Mutations in a minibinder against translation initiation factor IF-3

The target is translation initiation factor IF-3 from Clostridia.

Target sequence: MKDYQINEQIRDRQVTLIDFEGKNLGVMSAYDAQRIADEQGLDLVKIAPQSVPPICKLMDYDKFRFDSIKKEKEAKKNQKIVKIKEVQLSIVIDVGDINVKAKKANGFIADGDKVRVVIRMRGRQNKRPELGMKVMEQFFQKIEGAVMEQAPAIEGNTIKMQLAPAKK

Starting binder sequence: SPSEEEEELLSDYSEEERQRIVHIHLLREVIEPLMEELMELMARYAASGGGPEAPEIMRQIMSIMAIIRILMEALMELLQ

This is the structural model for those sequences.
Amino acid sequence: MKDYQINEQIRDRQVTLIDFEGKNLGVMSAYDAQRIADEQGLDLVKIAPQSVPPICKLMDYDKFRFDSIKKEKEAKKNQKIVKIKEVQLSIVIDVGDINVKAKKANGFIADGDKVRVVIRMRGRQNKRPELGMKVMEQFFQKIEGAVMEQAPAIEGNTIKMQLAPAKK
Amino acid sequence: SPSEEEEELLSDYSEEERQRIVHIHLLREVIEPLMEELMELMARYAASGGGPEAPEIMRQIMSIMAIIRILMEALMELLQ
């Protein structure tokens, strides 16, 4: 199924023509619009088929298509690729284990990754979620160079927090 | 060569993704100069002071606004 009709594929009697520089040339016959395109060595491209008359533009379609995809690929390369690493804590974790887990999280943050911190509560622990919140606070105090992208939240028997690298 | 570079770029996207990318870029490239033309016409209309050329300038303004509206609606639909 074609999204675009170009040149002889355009069967409409009249079109609204926009020239190569982007100026509105108004409504004219499709035949006259195609003649203008041919004289300039350009394509006649139907860009808004839903309007009456349809809106057409003069351009070098193959070059425009290639340049558009190239620009999009380059724009996506400028976006950072961010991975999310998971660090799991025990609700009964001691200070030594917190330090080990924090070093690992700090490493991920230094690499530019986000960190999802998870505490899973079991049995009687579900009745005391404040203990898990305290562990999250103690853990966050040992993190450097990060902001809390998502604050600790209780979801069922799990507490989750998400950290992201500070931009500066 | 252009064909080799084109093939590499195209392999990163499906045909539908390529068509959507091209359509979005096309609409933006067409809307921008039309917005500039509209601004120039609005300035001419204000400078005409309601003189004999003002009705024709207003007709051109209304025509370009209708075109821009159609293109903007199409662009917004693609960006959803």

All structures and binding effects described here are computed, not measured.

1. The first mutant is V22S/E37Y. Binder V22 sits against target F64, R65 and I69, while binder E37 hydrogen-bonds to the target's N24 backbone. With these mutations, predicted affinity falls below that of the starting design, which remains the running best. S22 makes no stable contact, Y37 lies against target E21, G22 and K23, and the binder shifts. Losing valine's nonpolar surface is a plausible cause, but neither mutation is tested alone.

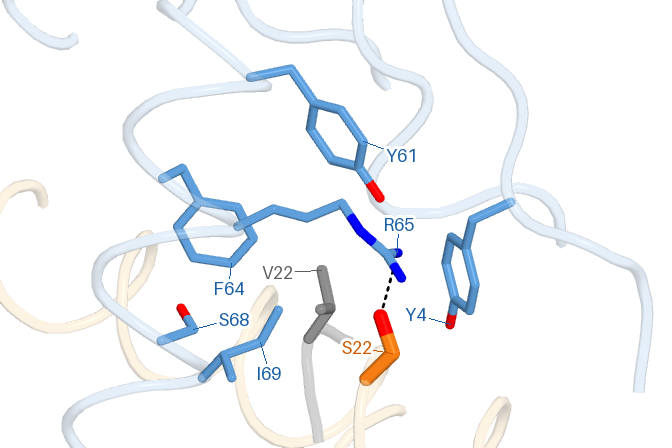
V22S near target F64, R65 and I69, with the old side chain gray, the new one orange and target residues blue. Here and below, any dashes link polar atoms that lie close in one sampled model; the text follows the consensus of the predictions, so the two can differ.

2. V30N replaces a binder valine that touches target I18, I47 and K57. The mutant should bind less tightly than the running best. N30 still meets I47 and K57 but loses I18, suggesting that a polar amide suits this largely hydrophobic patch poorly.

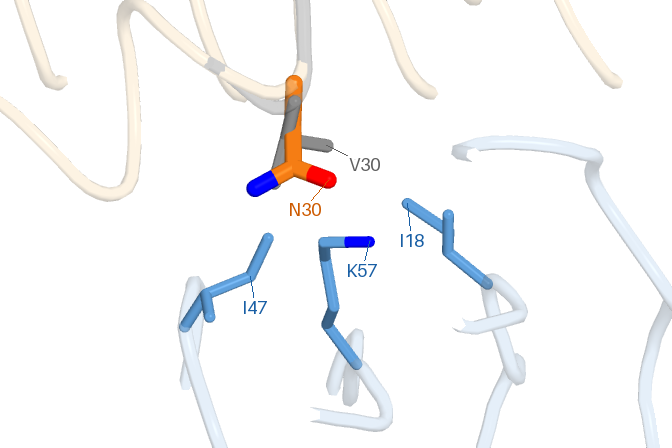
V30N with target I18, I47 and K57.

3. L26W changes a leucine in binder helix 2 that nestles among target Y4, I47, M59 and F64. If it goes ahead, the running best is predicted to be much the better binder. W26 keeps those neighbors and adds target V45 and Y61, while binder V22 loses target F64. The large ring may crowd the site despite reaching more of it.

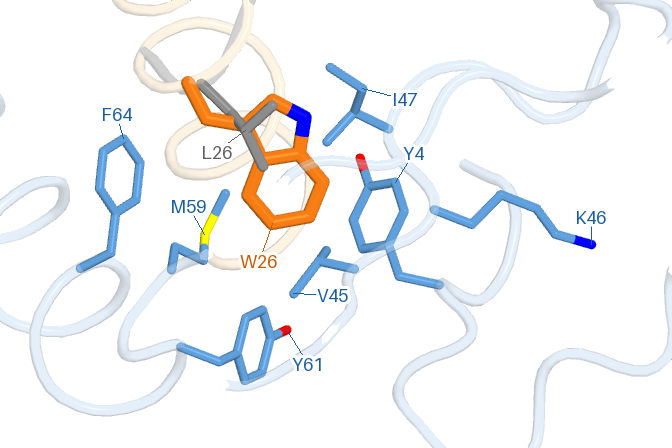
L26W among target Y4, V45, I47, M59, Y61 and F64.

4. E6L/E29P replaces binder E6, which forms a salt bridge with target R65 and touches F66, and binder E29, which touches target F64. The binder carrying both is expected to underperform the running best by a wide margin. It cannot be placed reliably on the target, so its contacts are unknown. Proline may disrupt helix 2, and removing the salt bridge could also contribute.

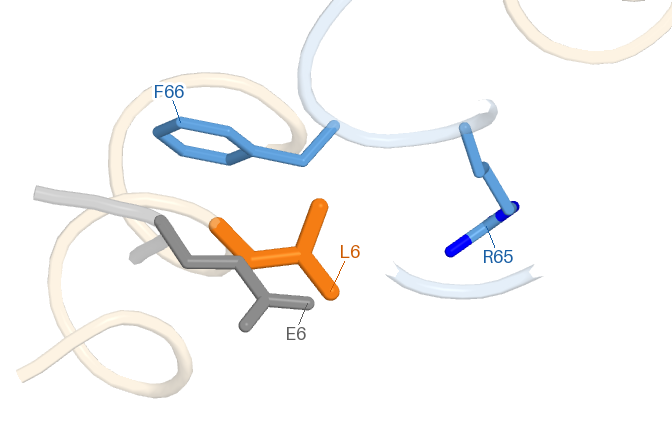
E6L with target R65 and F66.

5. H25Y/P33S alters helix 2, where H25 touches target F64 and S68 and hydrogen-bonds to E72, and binder P33 rests against target G22. Predicted affinity rises with these mutations, and both enter the running best. Y25 keeps histidine's partners, extends along target K71 and E72, and also hydrogen-bonds to the E72 backbone. S33 still touches G22. Tyrosine's reach may help, as may removing a proline from the helix, but their effects are not separated.

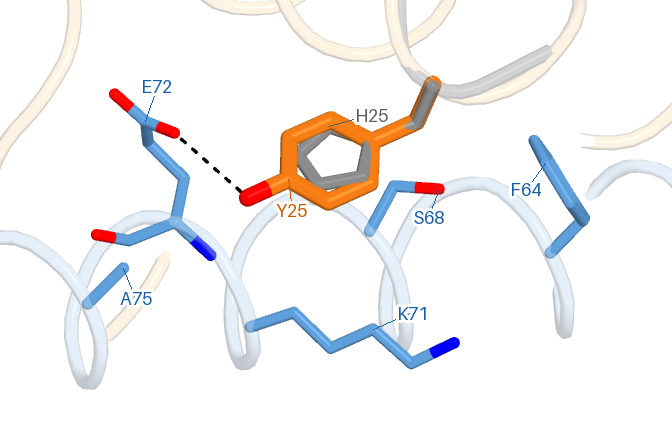
H25Y with target F64, S68, K71 and E72.

6. L26D/I70T changes binder L26, amid target Y4, I47, M59 and F64, and binder I70, which meets target S51 and I55 from helix 3. This mutant should bind more weakly than the running best. D26 hydrogen-bonds to Y4 and keeps M59 and F64 but loses I47, while T70 retains only I55. Placing a charge among hydrophobic side chains is probably costly.

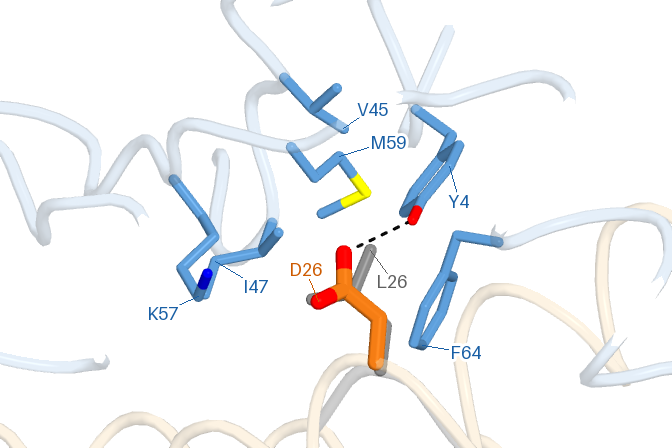
L26D near target Y4, I47, M59 and F64, with the old binder overlaid on the new pose.

7. E29Y puts an aromatic ring in place of the binder glutamate beside target F64. If this mutation is made, the running best is expected to remain the better binder. Y29 touches target K57 as well as F64, but binder V22 loses F64 and binder S33 loses target G22. The ring may gain its place at its neighbors' expense.

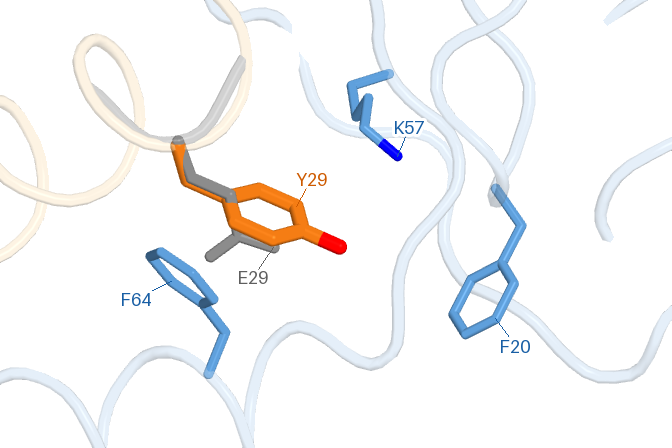
E29Y with target F20, K57 and F64.

8. I70T now comes alone, replacing the binder isoleucine against target S51 and I55. The resulting binder roughly matches the running best in predicted binding, and the mutation is not kept. T70 holds I55 and gives up S51. This tolerance suggests that L26D accounts for the decline in mutant 6.

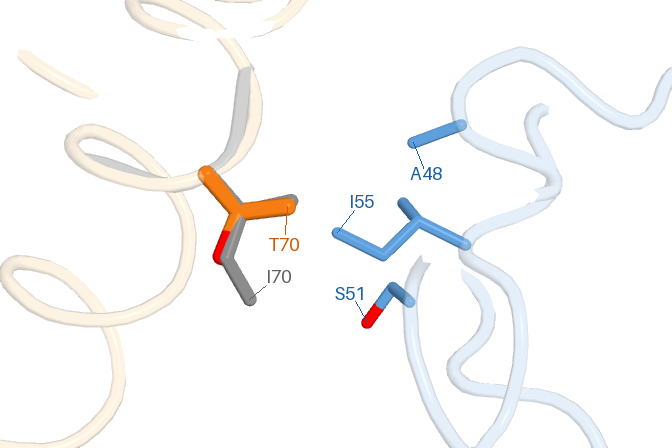
I70T near target A48, S51 and I55, with the old binder overlaid on the new pose.

9. I21K/V30F replaces binder I21, against target I69 and E72, and binder V30, against target I18, I47 and K57. With this pair, computed affinity falls sharply. K21 only grazes E72, while F30 keeps valine's partners and adds target G22. The binder shifts, and helix 1 loses contacts with target F66 and K70. Extra bulk at 30, lost hydrophobic contact at 21, or both could be responsible.

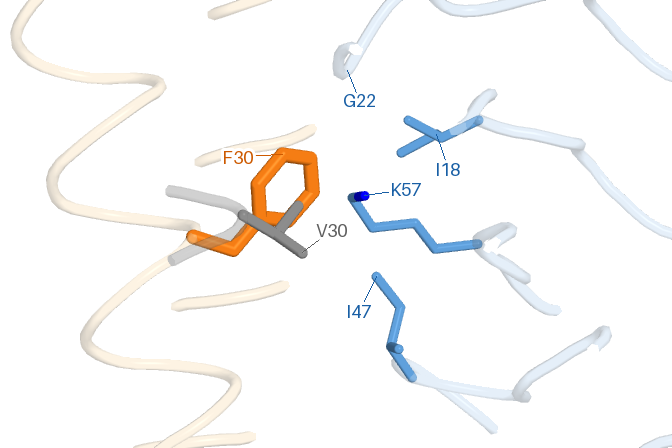
V30F with target I18, G22, I47 and K57.

10. V30L/I67M changes the same binder valine, next to target I18, I47 and K57, along with binder I67, which touches target T16 and N24. The mutant should bind far less tightly than the running best. L30 keeps the same partners, and M67 trades T16 for target I55. Binder I70 and L71 lose target I55 and I47, respectively. The longer side chains may push helix 3 out of position, though neither can be singled out.

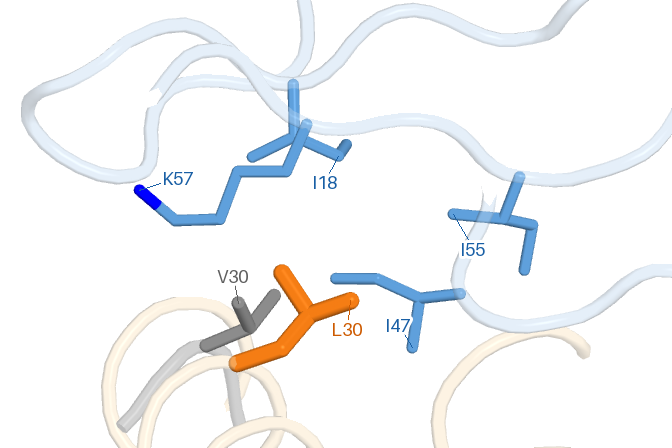
V30L with target I18, I47, I55 and K57.

11. Q19N shortens a glutamine in binder helix 2 that touches and hydrogen-bonds to target D3. If it goes ahead, the running best is predicted to be outperformed, so this mutant takes its place. N19 still touches D3 but now hydrogen-bonds to target R65 and the M1 backbone. Binder H23 exchanges its hydrogen bond to the target's I47 backbone for one to D3. The shorter amide appears to fit the polar groups around the target's N-terminus better.

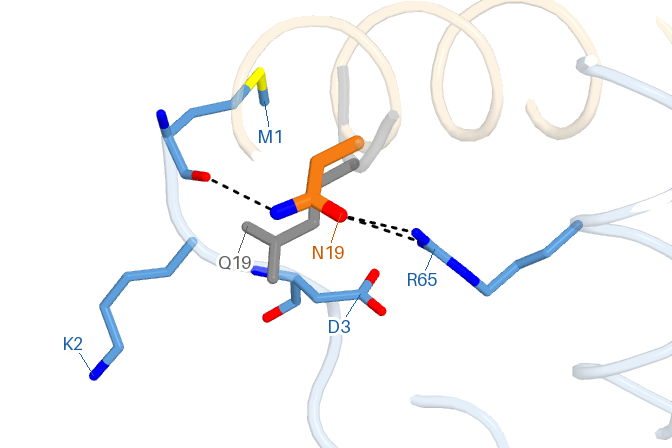
Q19N with target M1, K2, D3 and R65.

12. E15R/L26V changes binder E15, which has no lasting target contact, and binder L26, now surrounded by target Y4, I47, M59, Y61 and F64. The binder carrying both is modelled as about equal to the running best, which stays unchanged. R15 also makes no stable contact, and V26 keeps all of leucine's partners except Y61. A smaller aliphatic residue seems acceptable here, although valine is not tested alone.

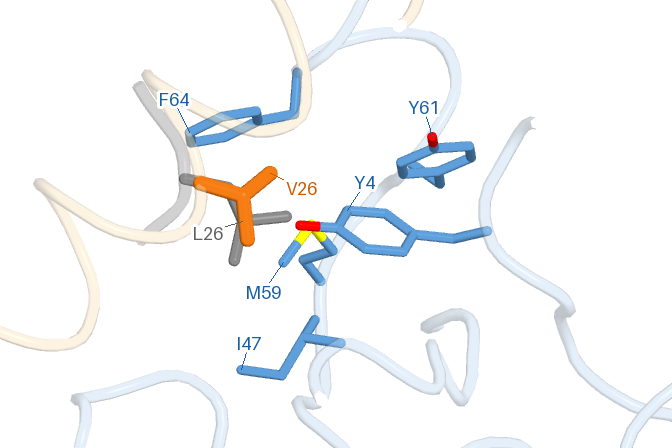
L26V among target Y4, I47, M59, Y61 and F64.

13. L9R/L71Q replaces binder L9, which lies in helix 1 against target F66, I69, K70 and K73, and binder L71, which touches target I47. Predicted affinity drops steeply with these mutations. R9 finds no lasting partner, and Q71 only brushes target I47 and Q50. The binder moves, and its E5 and E6 lose target F66. Arginine may be repelled by the target lysines, and glutamine may be a poor partner for I47.

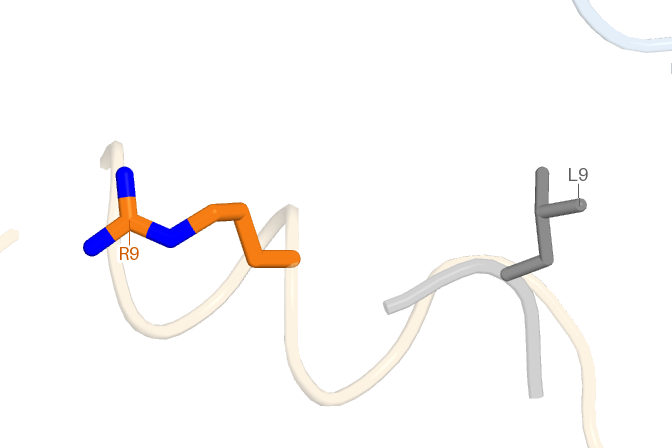
L9R with the old binder overlaid on the new pose and no target residue near enough to draw.

14. R18F/I64H changes binder R18, which touches target I69 close to the similarly charged R65, and binder I64, beside target N24. This mutant should bind less tightly than the running best. F18 lies against R65 and I69, and H64 keeps N24. Although the like-charge pairing is gone, binder E5, N19 and H23 lose their polar links to target K70, R65 and D3, respectively. Those losses may matter, as the local contacts do not explain the result.

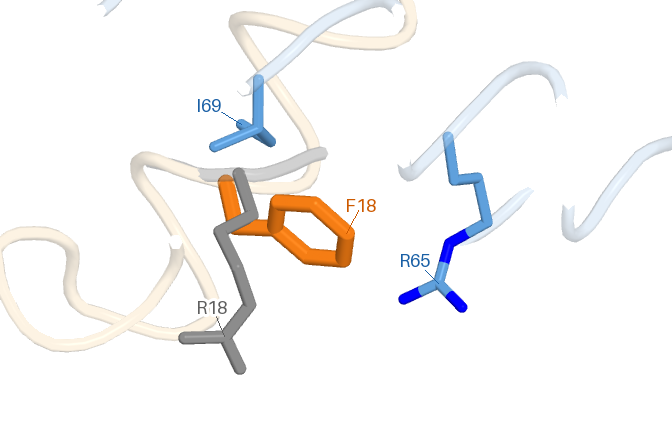
R18F with target R65 and I69.

15. L34K/L71I replaces the binder leucines that touch target I18 and I47, respectively. If both mutations are made, the running best is expected to be the better binder by far. K34 leaves I18 and hydrogen-bonds to the target's G22 backbone, while I71 scarcely reaches I47. The new bond probably cannot make up for the weakened hydrophobic contacts, though each mutation's share is unknown.

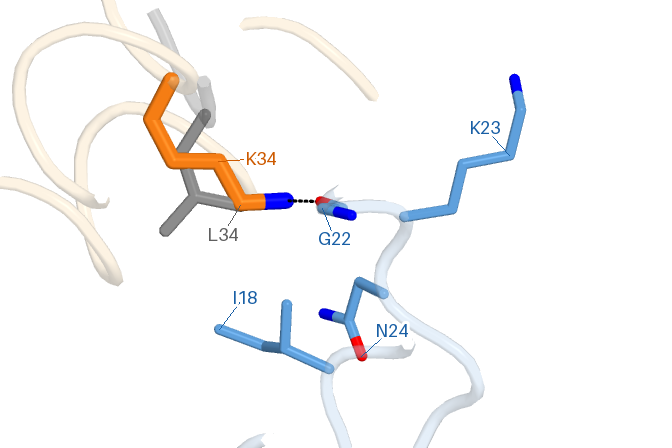
L34K with target I18, G22, K23 and N24.

16. E16W/L71A changes binder E16, which hydrogen-bonds to the target's M1 backbone, and binder L71, against target I47. The binder carrying them is predicted to underperform the running best. W16 rests against M1 without the hydrogen bond, and A71 has no stable target contact. Either loss could explain the decline.

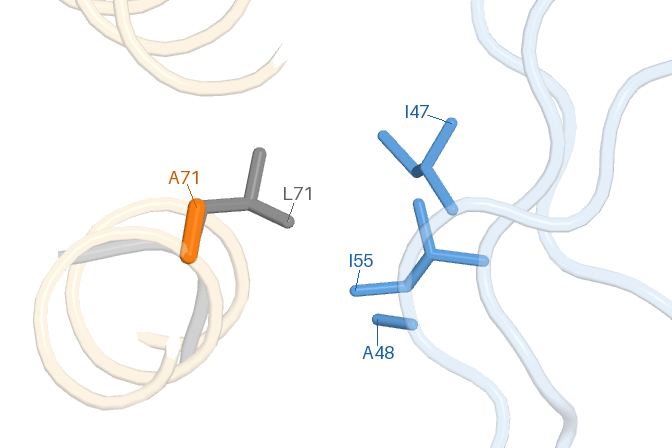
L71A with target I47, A48 and I55.

The best design overall is mutant 11, which carries Q19N/H25Y/P33S and is predicted to bind far better than the starting design.

Final binder sequence: SPSEEEEELLSDYSEEERNRIVHIYLLREVIESLMEELMELMARYAASGGGPEAPEIMRQIMSIMAIIRILMEALMELLQ

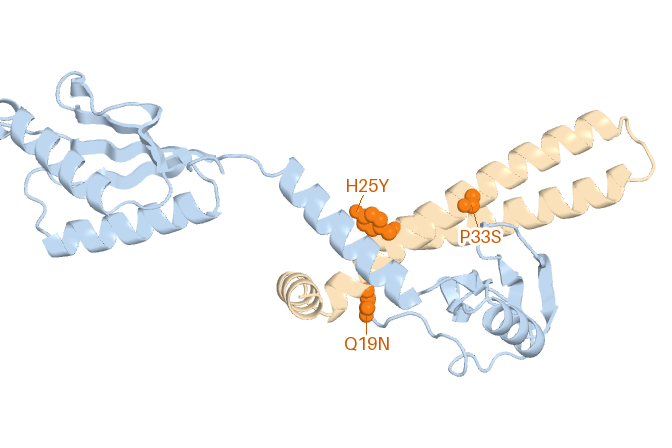
The final complex, with the target pale blue, the binder pale orange and the side chains changed by Q19N/H25Y/P33S as orange spheres.

The predictions favor a binder whose helix 2 presents modestly sized aliphatic side chains to the target's hydrophobic surface. V22 meets target F64 and I69, L26 sits among target Y4, I47, M59 and F64, and V30 covers target I18 and I47. Position 26 appears to accept valine as well as leucine, while valine fares best of the residues tried at 30. Around this core, the favored design has asparagine at 19 to hydrogen-bond with target M1 and R65, and tyrosine at 25 to reach target K71 and E72, together with serine at 33.

The predictions also favor keeping binder L9, I21, L34 and L71 as flanking hydrophobic contacts, although the evidence for these, as for V22, comes from paired mutations. Binder position 70 tolerates threonine. Disfavored changes include bulky, polar or charged residues at 26 and 30, tyrosine at 29, and probably proline within helix 2. Touching more target residues does not by itself improve predicted binding.